Biochemist: The target is an Hsp20/alpha crystallin family protein from Aphanocapsa feldmannii: MLALRTSAFDLFEHLEQELARVERVPAAEIRETDEAFLLTLELPGIPRNAIEIKATDRRLVVTAERKAPAEKDGLRSEFRYGTWSRSFSFGKGINPEKLEAHHRDGLLAITAPKAEAIRSVTIKVQG

The starting minibinder is: MKKEIEILIEMFEPLKKRIEEIFREYNDDAESGGGLTAEERERLYKIYKKVKKALKELKEELNQ

Structure prediction before any mutation:
Amino acid sequence: MLALRTSAFDLFEHLEQELARVERVPAAEIRETDEAFLLTLELPGIPRNAIEIKATDRRLVVTAERKAPAEKDGLRSEFRYGTWSRSFSFGKGINPEKLEAHHRDGLLAITAPKAEAIRSVTIKVQG
Amino acid sequence: MKKEIEILIEMFEPLKKRIEEIFREYNDDAESGGGLTAEERERLYKIYKKVKKALKELKEELNQ
Repeated sequence: MLALRTSAFDLFEHLEQELARVERVPAAEIRETDEAFLLTLELPGIPRNAIEIKATDRRLVVTAERKAPAEKDGLRSEFRYGTWSRSFSFGKGINPEKLEAHHRDGLLAITAPKAEAIRSVTIKVQG
Repeated sequence: MKKEIEILIEMFEPLKKRIEEIFREYNDDAESGGGLTAEERERLYKIYKKVKKALKELKEELNQ
């Protein structure tokens, strides 16, 4: 119990570091239109050539590498370096061959068109 | 000293909130996209349980 205080500070630091490693998931905005899903991910300070997008007809995975400086002498940093990643699942499907993506100002904007079958369902109500 | 216990509680409470926000945010993404892998979810649960245990013990000690 007395060692709790010393170990509690050490435990906090350890858990915060472990949580920070899991928190390498970029924040995102998701908008759905009739034709597409529009995704915007925050990836500040990550160059376009360090970003990879992989997709199937039902999943989209973004990975990005924020590289730590090779020289750490004199460095104090609160940046969360390493691989940043986020995946999206689309129950109704997307067309991965028609994905479009643009990276500007630390934002990655992805347009994921819906699969053709989704757009063919809606017409039965009218007389 | 109760001041140090209060400081520790104030340090751990935000960790607990950060984890709960991740669970809330990423569970809701399952409907349209996004989400945690099973491995990520398991790691978060392990961290979450340790944070809750530490907070429970600290709050019990504060109430002595």

Structural biologist: All structures and binding outcomes here are computed predictions, with no measurements behind them.

Biochemist: Do the binder mutations M11->F, R18->L and L44->I together reduce affinity?

Structural biologist: Yes, predicted affinity decreases, so the start remains the working design. Originally, binder M11 rests on target F9 and F12, R18 forms salt bridges with target E16 and E23, and L44 meets target V22. The mutant cannot be placed reliably, so its contacts offer no explanation.

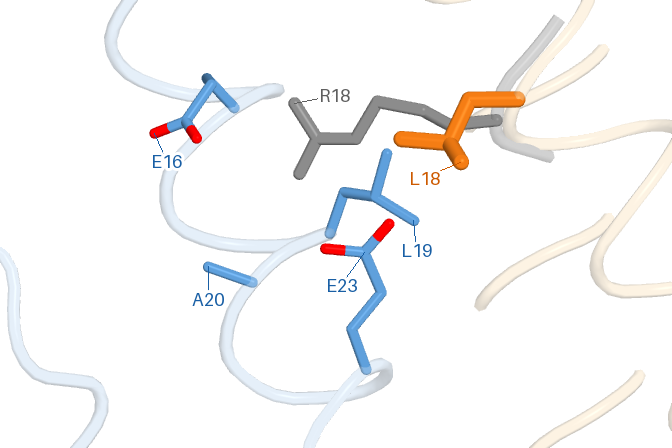
Binder R18->L overlaid on the earlier pose, with the old side chain gray, the new one orange, and target E16, L19, A20 and E23 blue. Here and below, any dashes link polar atoms that lie close in one sampled model; the text counts only contacts that most of the models share.

Biochemist: Is binding diminished in the E40->N mutant?

Structural biologist: No, predicted binding is greatly enhanced, and this becomes the working design. The glutamate, in the binder's second helix, has no stable partner, whereas asparagine hydrogen-bonds to target S85. Binder I47 also gains target L19. A shorter, neutral side chain may let this helix settle better.

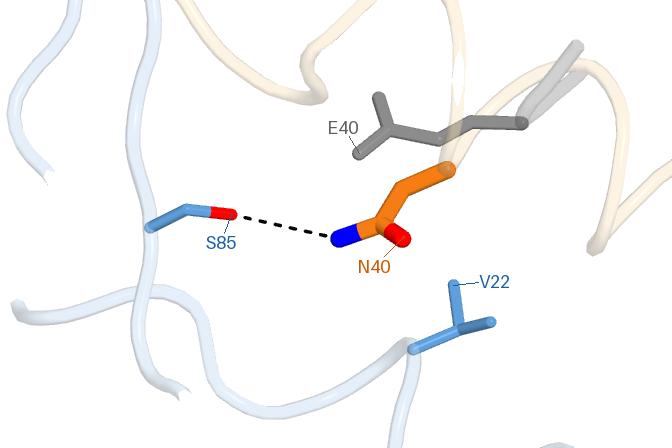
Binder E40->N beside target V22 and S85.

Biochemist: What happens to binding with E4->D and L15->I?

Structural biologist: Predicted binding falls sharply, so neither stays. In the binder's first helix, D4 preserves the salt bridge to target R5, while I15 keeps target F12 but trades L19 for E16. Binder R18 and I22 lose target E23, and I19 loses target L19. The helix may be shifting, though either mutation could be responsible.

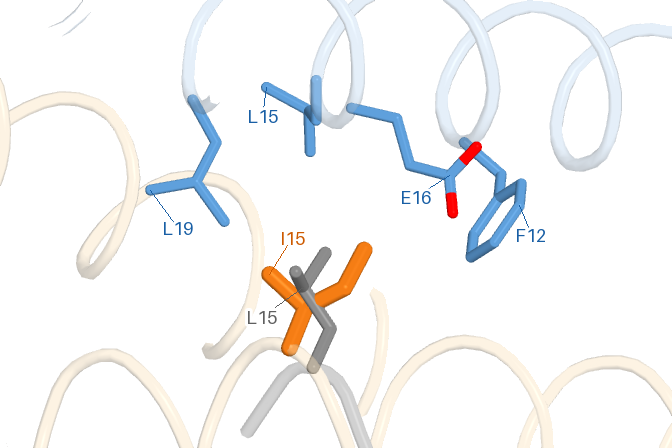
Binder L15->I among target F12, L15, E16 and L19.

Biochemist: Would you rate K2->S positive, negative or null for affinity?

Structural biologist: Most likely null, by prediction. Neither side chain engages the target from this early spot in the binder's first helix. The working design keeps lysine.

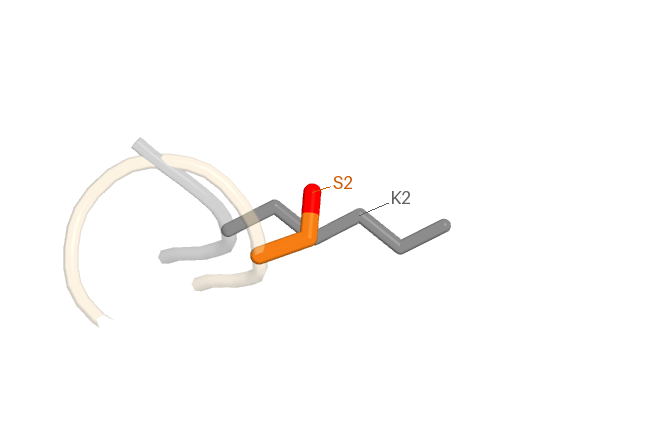
Binder K2->S, with no target residue near enough to draw.

Biochemist: Do F12->I and A30->S improve recognition of the target?

Structural biologist: No, modelled recognition is about the same, and neither is kept. Binder F12 lies against target L11 and F12, contacts that isoleucine gives up. Loop position 30 only grazes target S89 either way. However, binder D29 gains bonds to target R59, S87 and S89, which may offset the lost packing.

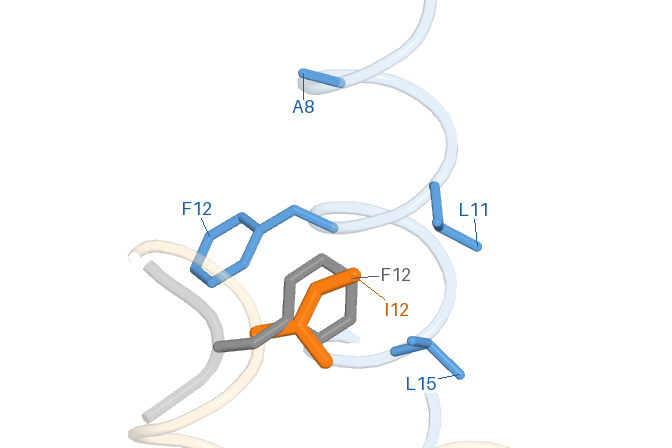
Binder F12->I near target A8, L11, F12 and L15.

Biochemist: Does I22->V make the binder stickier?

Structural biologist: No, it is predicted to be less sticky, so isoleucine stays. Binder I22, in the first helix, leans on target E23, which valine scarcely reaches. Both are hydrophobic and beta-branched, so the missing carbon probably matters for reach.

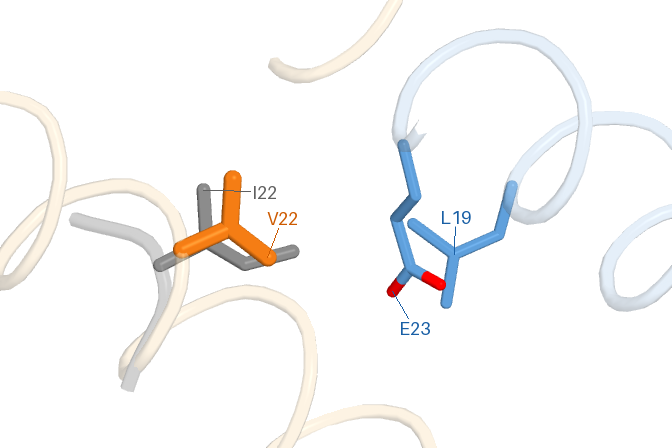
Binder I22->V beside target L19 and E23.

Biochemist: Do I5->N and G33->L reduce affinity?

Structural biologist: No, computed affinity increases, and both join the working design. Binder N5 hydrogen-bonds to target R5, where isoleucine has no lasting contact. In the binder's loop, L33 retains glycine's backbone hydrogen bond to target R86 and adds packing against E29 and I30. Binder I7 also picks up target F9. Either the polar bond or the extra buried surface could help.

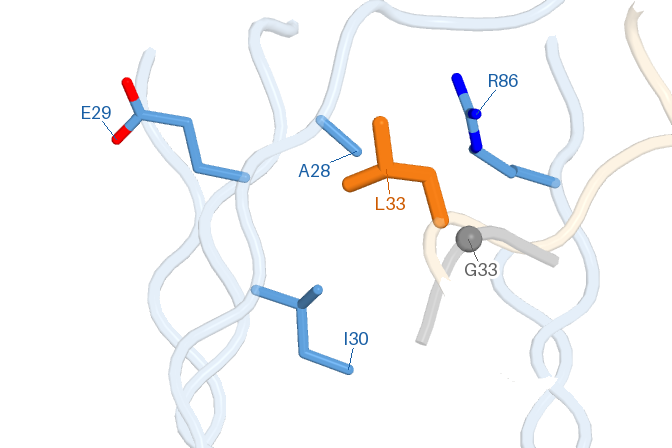
Binder G33->L with target A28, E29, I30 and R86.

Biochemist: Is binding diminished with E20->Q, S32->A and V51->T?

Structural biologist: No, predicted binding is essentially unchanged, and none carries forward. Binder position 20 stays out of contact, and 51 still just brushes target L15. Binder position 32 goes from skimming target I30 to a backbone hydrogen bond with S89. Meanwhile, binder N5 and E61 lose their bonds to target R5, perhaps cancelling that gain.

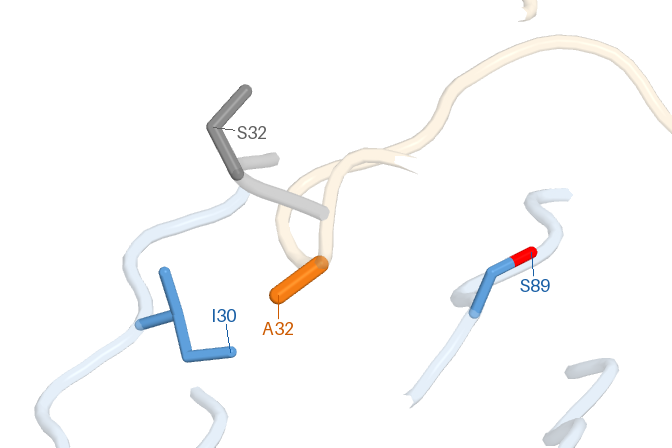
Binder S32->A near target I30 and S89.

Biochemist: Suppose D28->L and E31->S go in. What happens to binding?

Structural biologist: It drops steeply in the prediction, so both are discarded. The binder's loop acids make only light contact, D28 near target R59 and S89, and E31 near target F37 and the stretch from S89 to K92. Leucine finds no steady partner, and serine merely grazes target S89. Binder I7 and L36 lose packing too. Removing negative charge near basic residues might contribute, but the mutations' effects cannot be separated.

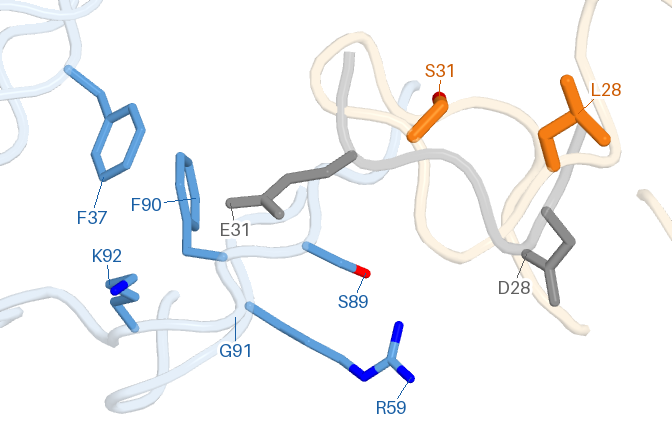
Binder E31->S and D28->L with target F37, R59 and S89 through K92.

Biochemist: Is E4->M positive, negative or null for affinity?

Structural biologist: Probably null, as modelled, so glutamate stays. Methionine gives up the salt bridge to target R5 but still lies against it and reaches target F9, which binder I7 loses. It looks like an even exchange.

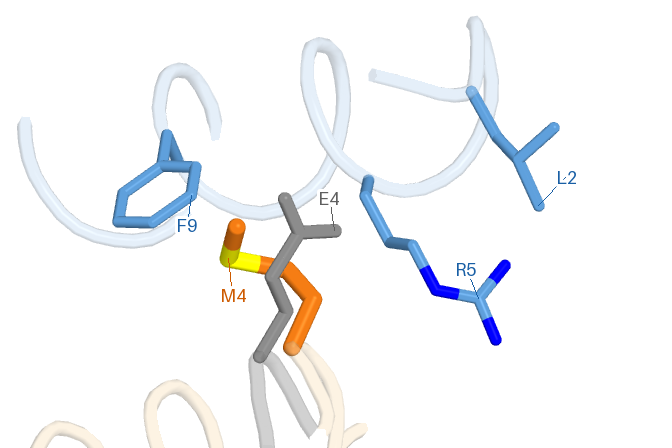
Binder E4->M beside target L2, R5 and F9.

Biochemist: Do M1->S, E20->Q and E31->D improve recognition?

Structural biologist: Yes, predicted recognition improves, and all three enter the working design. Binder positions 1 and 20 lack stable target contacts before and after. Where E31 only skims the surface, binder D31 sits against target F37, bonds backbone to backbone with S89 and hydrogen-bonds to the backbone of G91. The shorter acid plausibly fits better, despite approaching the negative target E32, although no mutant isolates it.

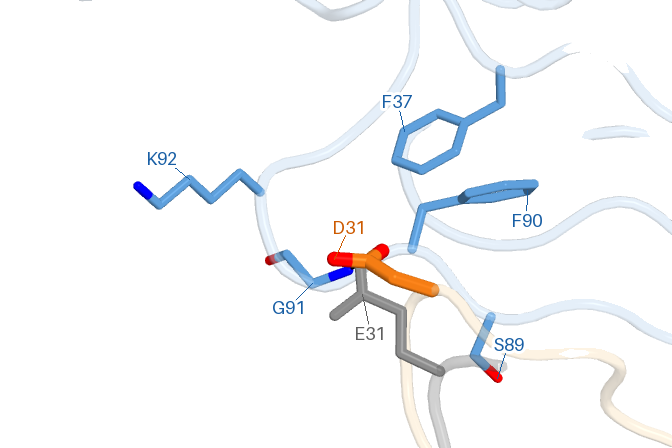
Binder E31->D with target F37, S89, F90, G91 and K92.

Biochemist: Do R18->L and L36->F make the binder stickier?

Structural biologist: No, it is expected to be far less sticky, and neither is retained. Binder position 18 exchanges its salt bridge with target E23 for packing against L19. In the binder's loop, position 36 moves from target V22 to V25. Binder L15 and I22 also lose packing. Lost charge pairing, added bulk or both could explain it.

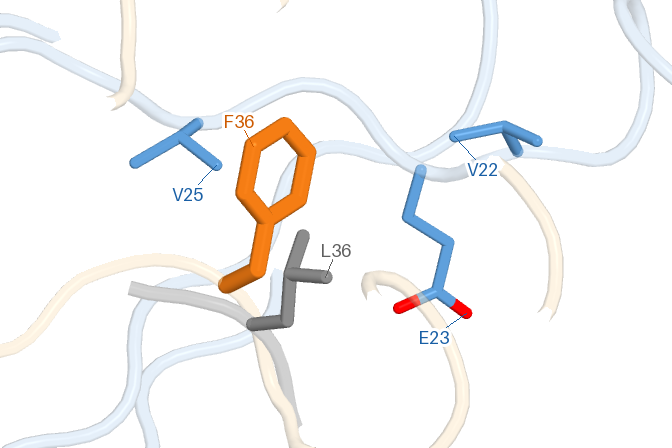
Binder L36->F near target V22, E23 and V25.

Biochemist: Does D29->Q reduce affinity?

Structural biologist: Yes, predicted affinity decreases greatly, so aspartate stays. Binder D29 only brushes target S89, and glutamine holds no contact, so direct interactions explain little. Binder A30 loses target F90 and L36 loses target V22, suggesting that aspartate helps shape the loop.

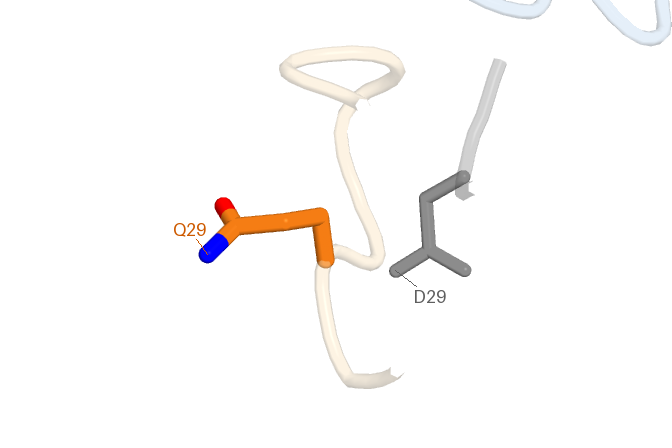
Binder D29->Q, with the old binder overlaid on the new pose and no target residue near enough to draw.

Biochemist: Is binding diminished in the R18->Q mutant?

Structural biologist: Yes, predicted binding is greatly diminished, and the working design keeps arginine. Glutamine touches target L19 but cannot form the salt bridge to E23, and binder I22 loses both those residues. A new hydrogen bond from binder N40 to target E23 apparently cannot compensate. This lone mutation suggests that arginine's charge and reach matter, consistent with both mutants carrying leucine there.

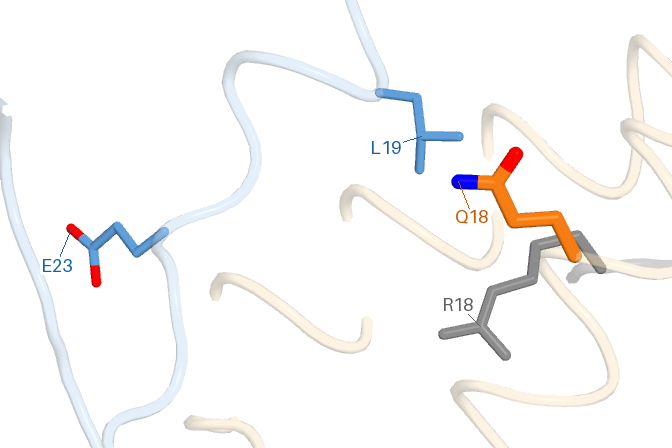
Binder R18->Q beside target L19 and E23.

Biochemist: What happens to binding if M11->P and R43->L are introduced?

Structural biologist: Computed binding decreases, so neither is adopted. Binder M11 covers target F9 and F12, while proline keeps only F12, and binder I7 and L8 lose target F9 too. In the second helix, binder L43 settles against target V22, which arginine hardly touches. Proline lacks the backbone hydrogen-bond donor a helix uses, making it a plausible suspect.

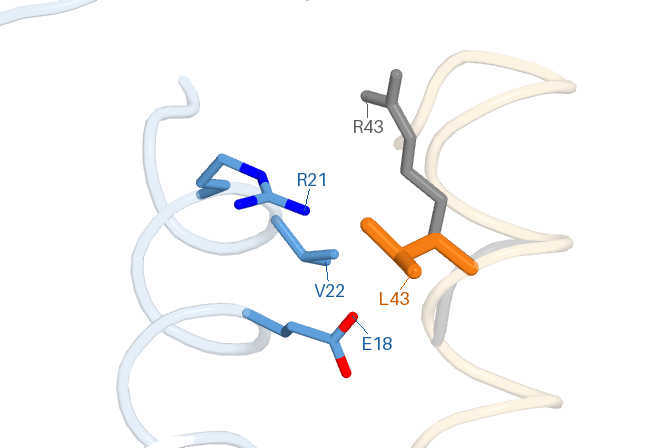
Binder R43->L near target E18, R21 and V22.

Biochemist: How would you rate R43->L with L44->N: positive, negative or null?

Structural biologist: Null is the likeliest prediction, so the working design stands. Binder L43 again meets target V22, and N44 maintains leucine's contact with that same residue. Binder R18 gains a salt bridge to target E16. This hints that proline causes the previous decline, although the mutations here could be offsetting each other.

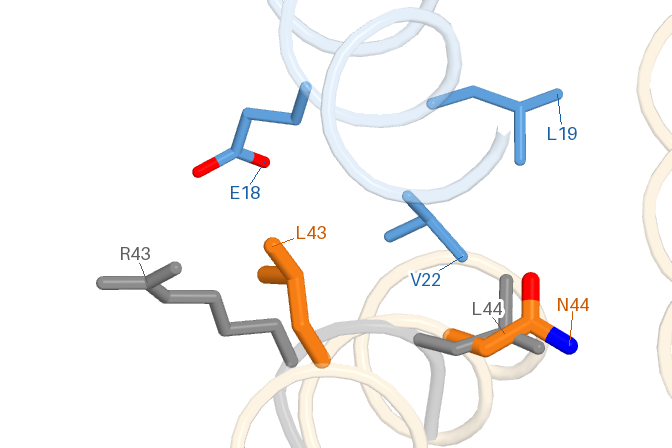
Binder L44->N and R43->L with target E18, L19 and V22.

Biochemist: Which design is best overall?

Structural biologist: The one carrying M1->S, I5->N, E20->Q, E31->D, G33->L and E40->N, predicted to be far better than the start, with a confidently modelled interface: SKKENEILIEMFEPLKKRIQEIFREYNDDADSLGGLTAENRERLYKIYKKVKKALKELKEELNQ

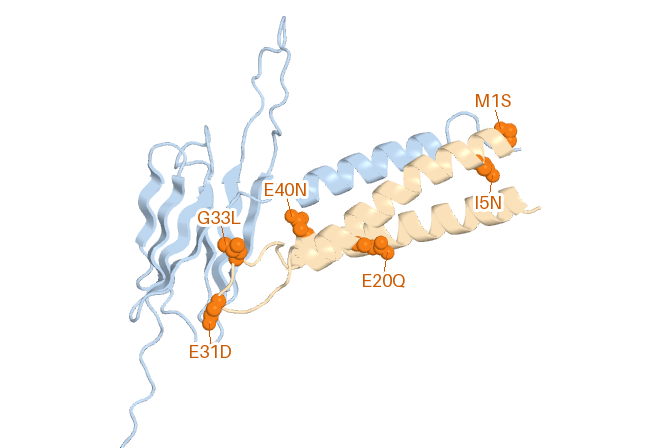
The final complex, with the target pale blue, the binder pale orange and side chains that differ from the start as orange spheres.

Biochemist: What does this target want from a binder?

Structural biologist: The predictions favor a hydrophobic helical face, with binder I7, L8, M11, F12, L15, I19 and I22 covering the target's strip around F9, F12 and L19. Binder L36, L44 and I47 extend that cover to target V22 and L15. They also favor arginine at binder position 18 opposite target E23, isoleucine over valine at 22, and asparagine over glutamate at 40, though in the final model that asparagine rests on target V22 rather than bonding to S85.

In the binder's loop, they favor aspartate at 29 and, on evidence from combined mutations, D28 pairing with target R59, D31 against target F37 and S89, and L33 over target A28 to I30.

They argue against neutralizing binder R18, shortening I22 or swapping the loop acids for neutral residues, and less directly against proline in the first helix. Binder positions 2, 4, 43 and 44 appear more forgiving.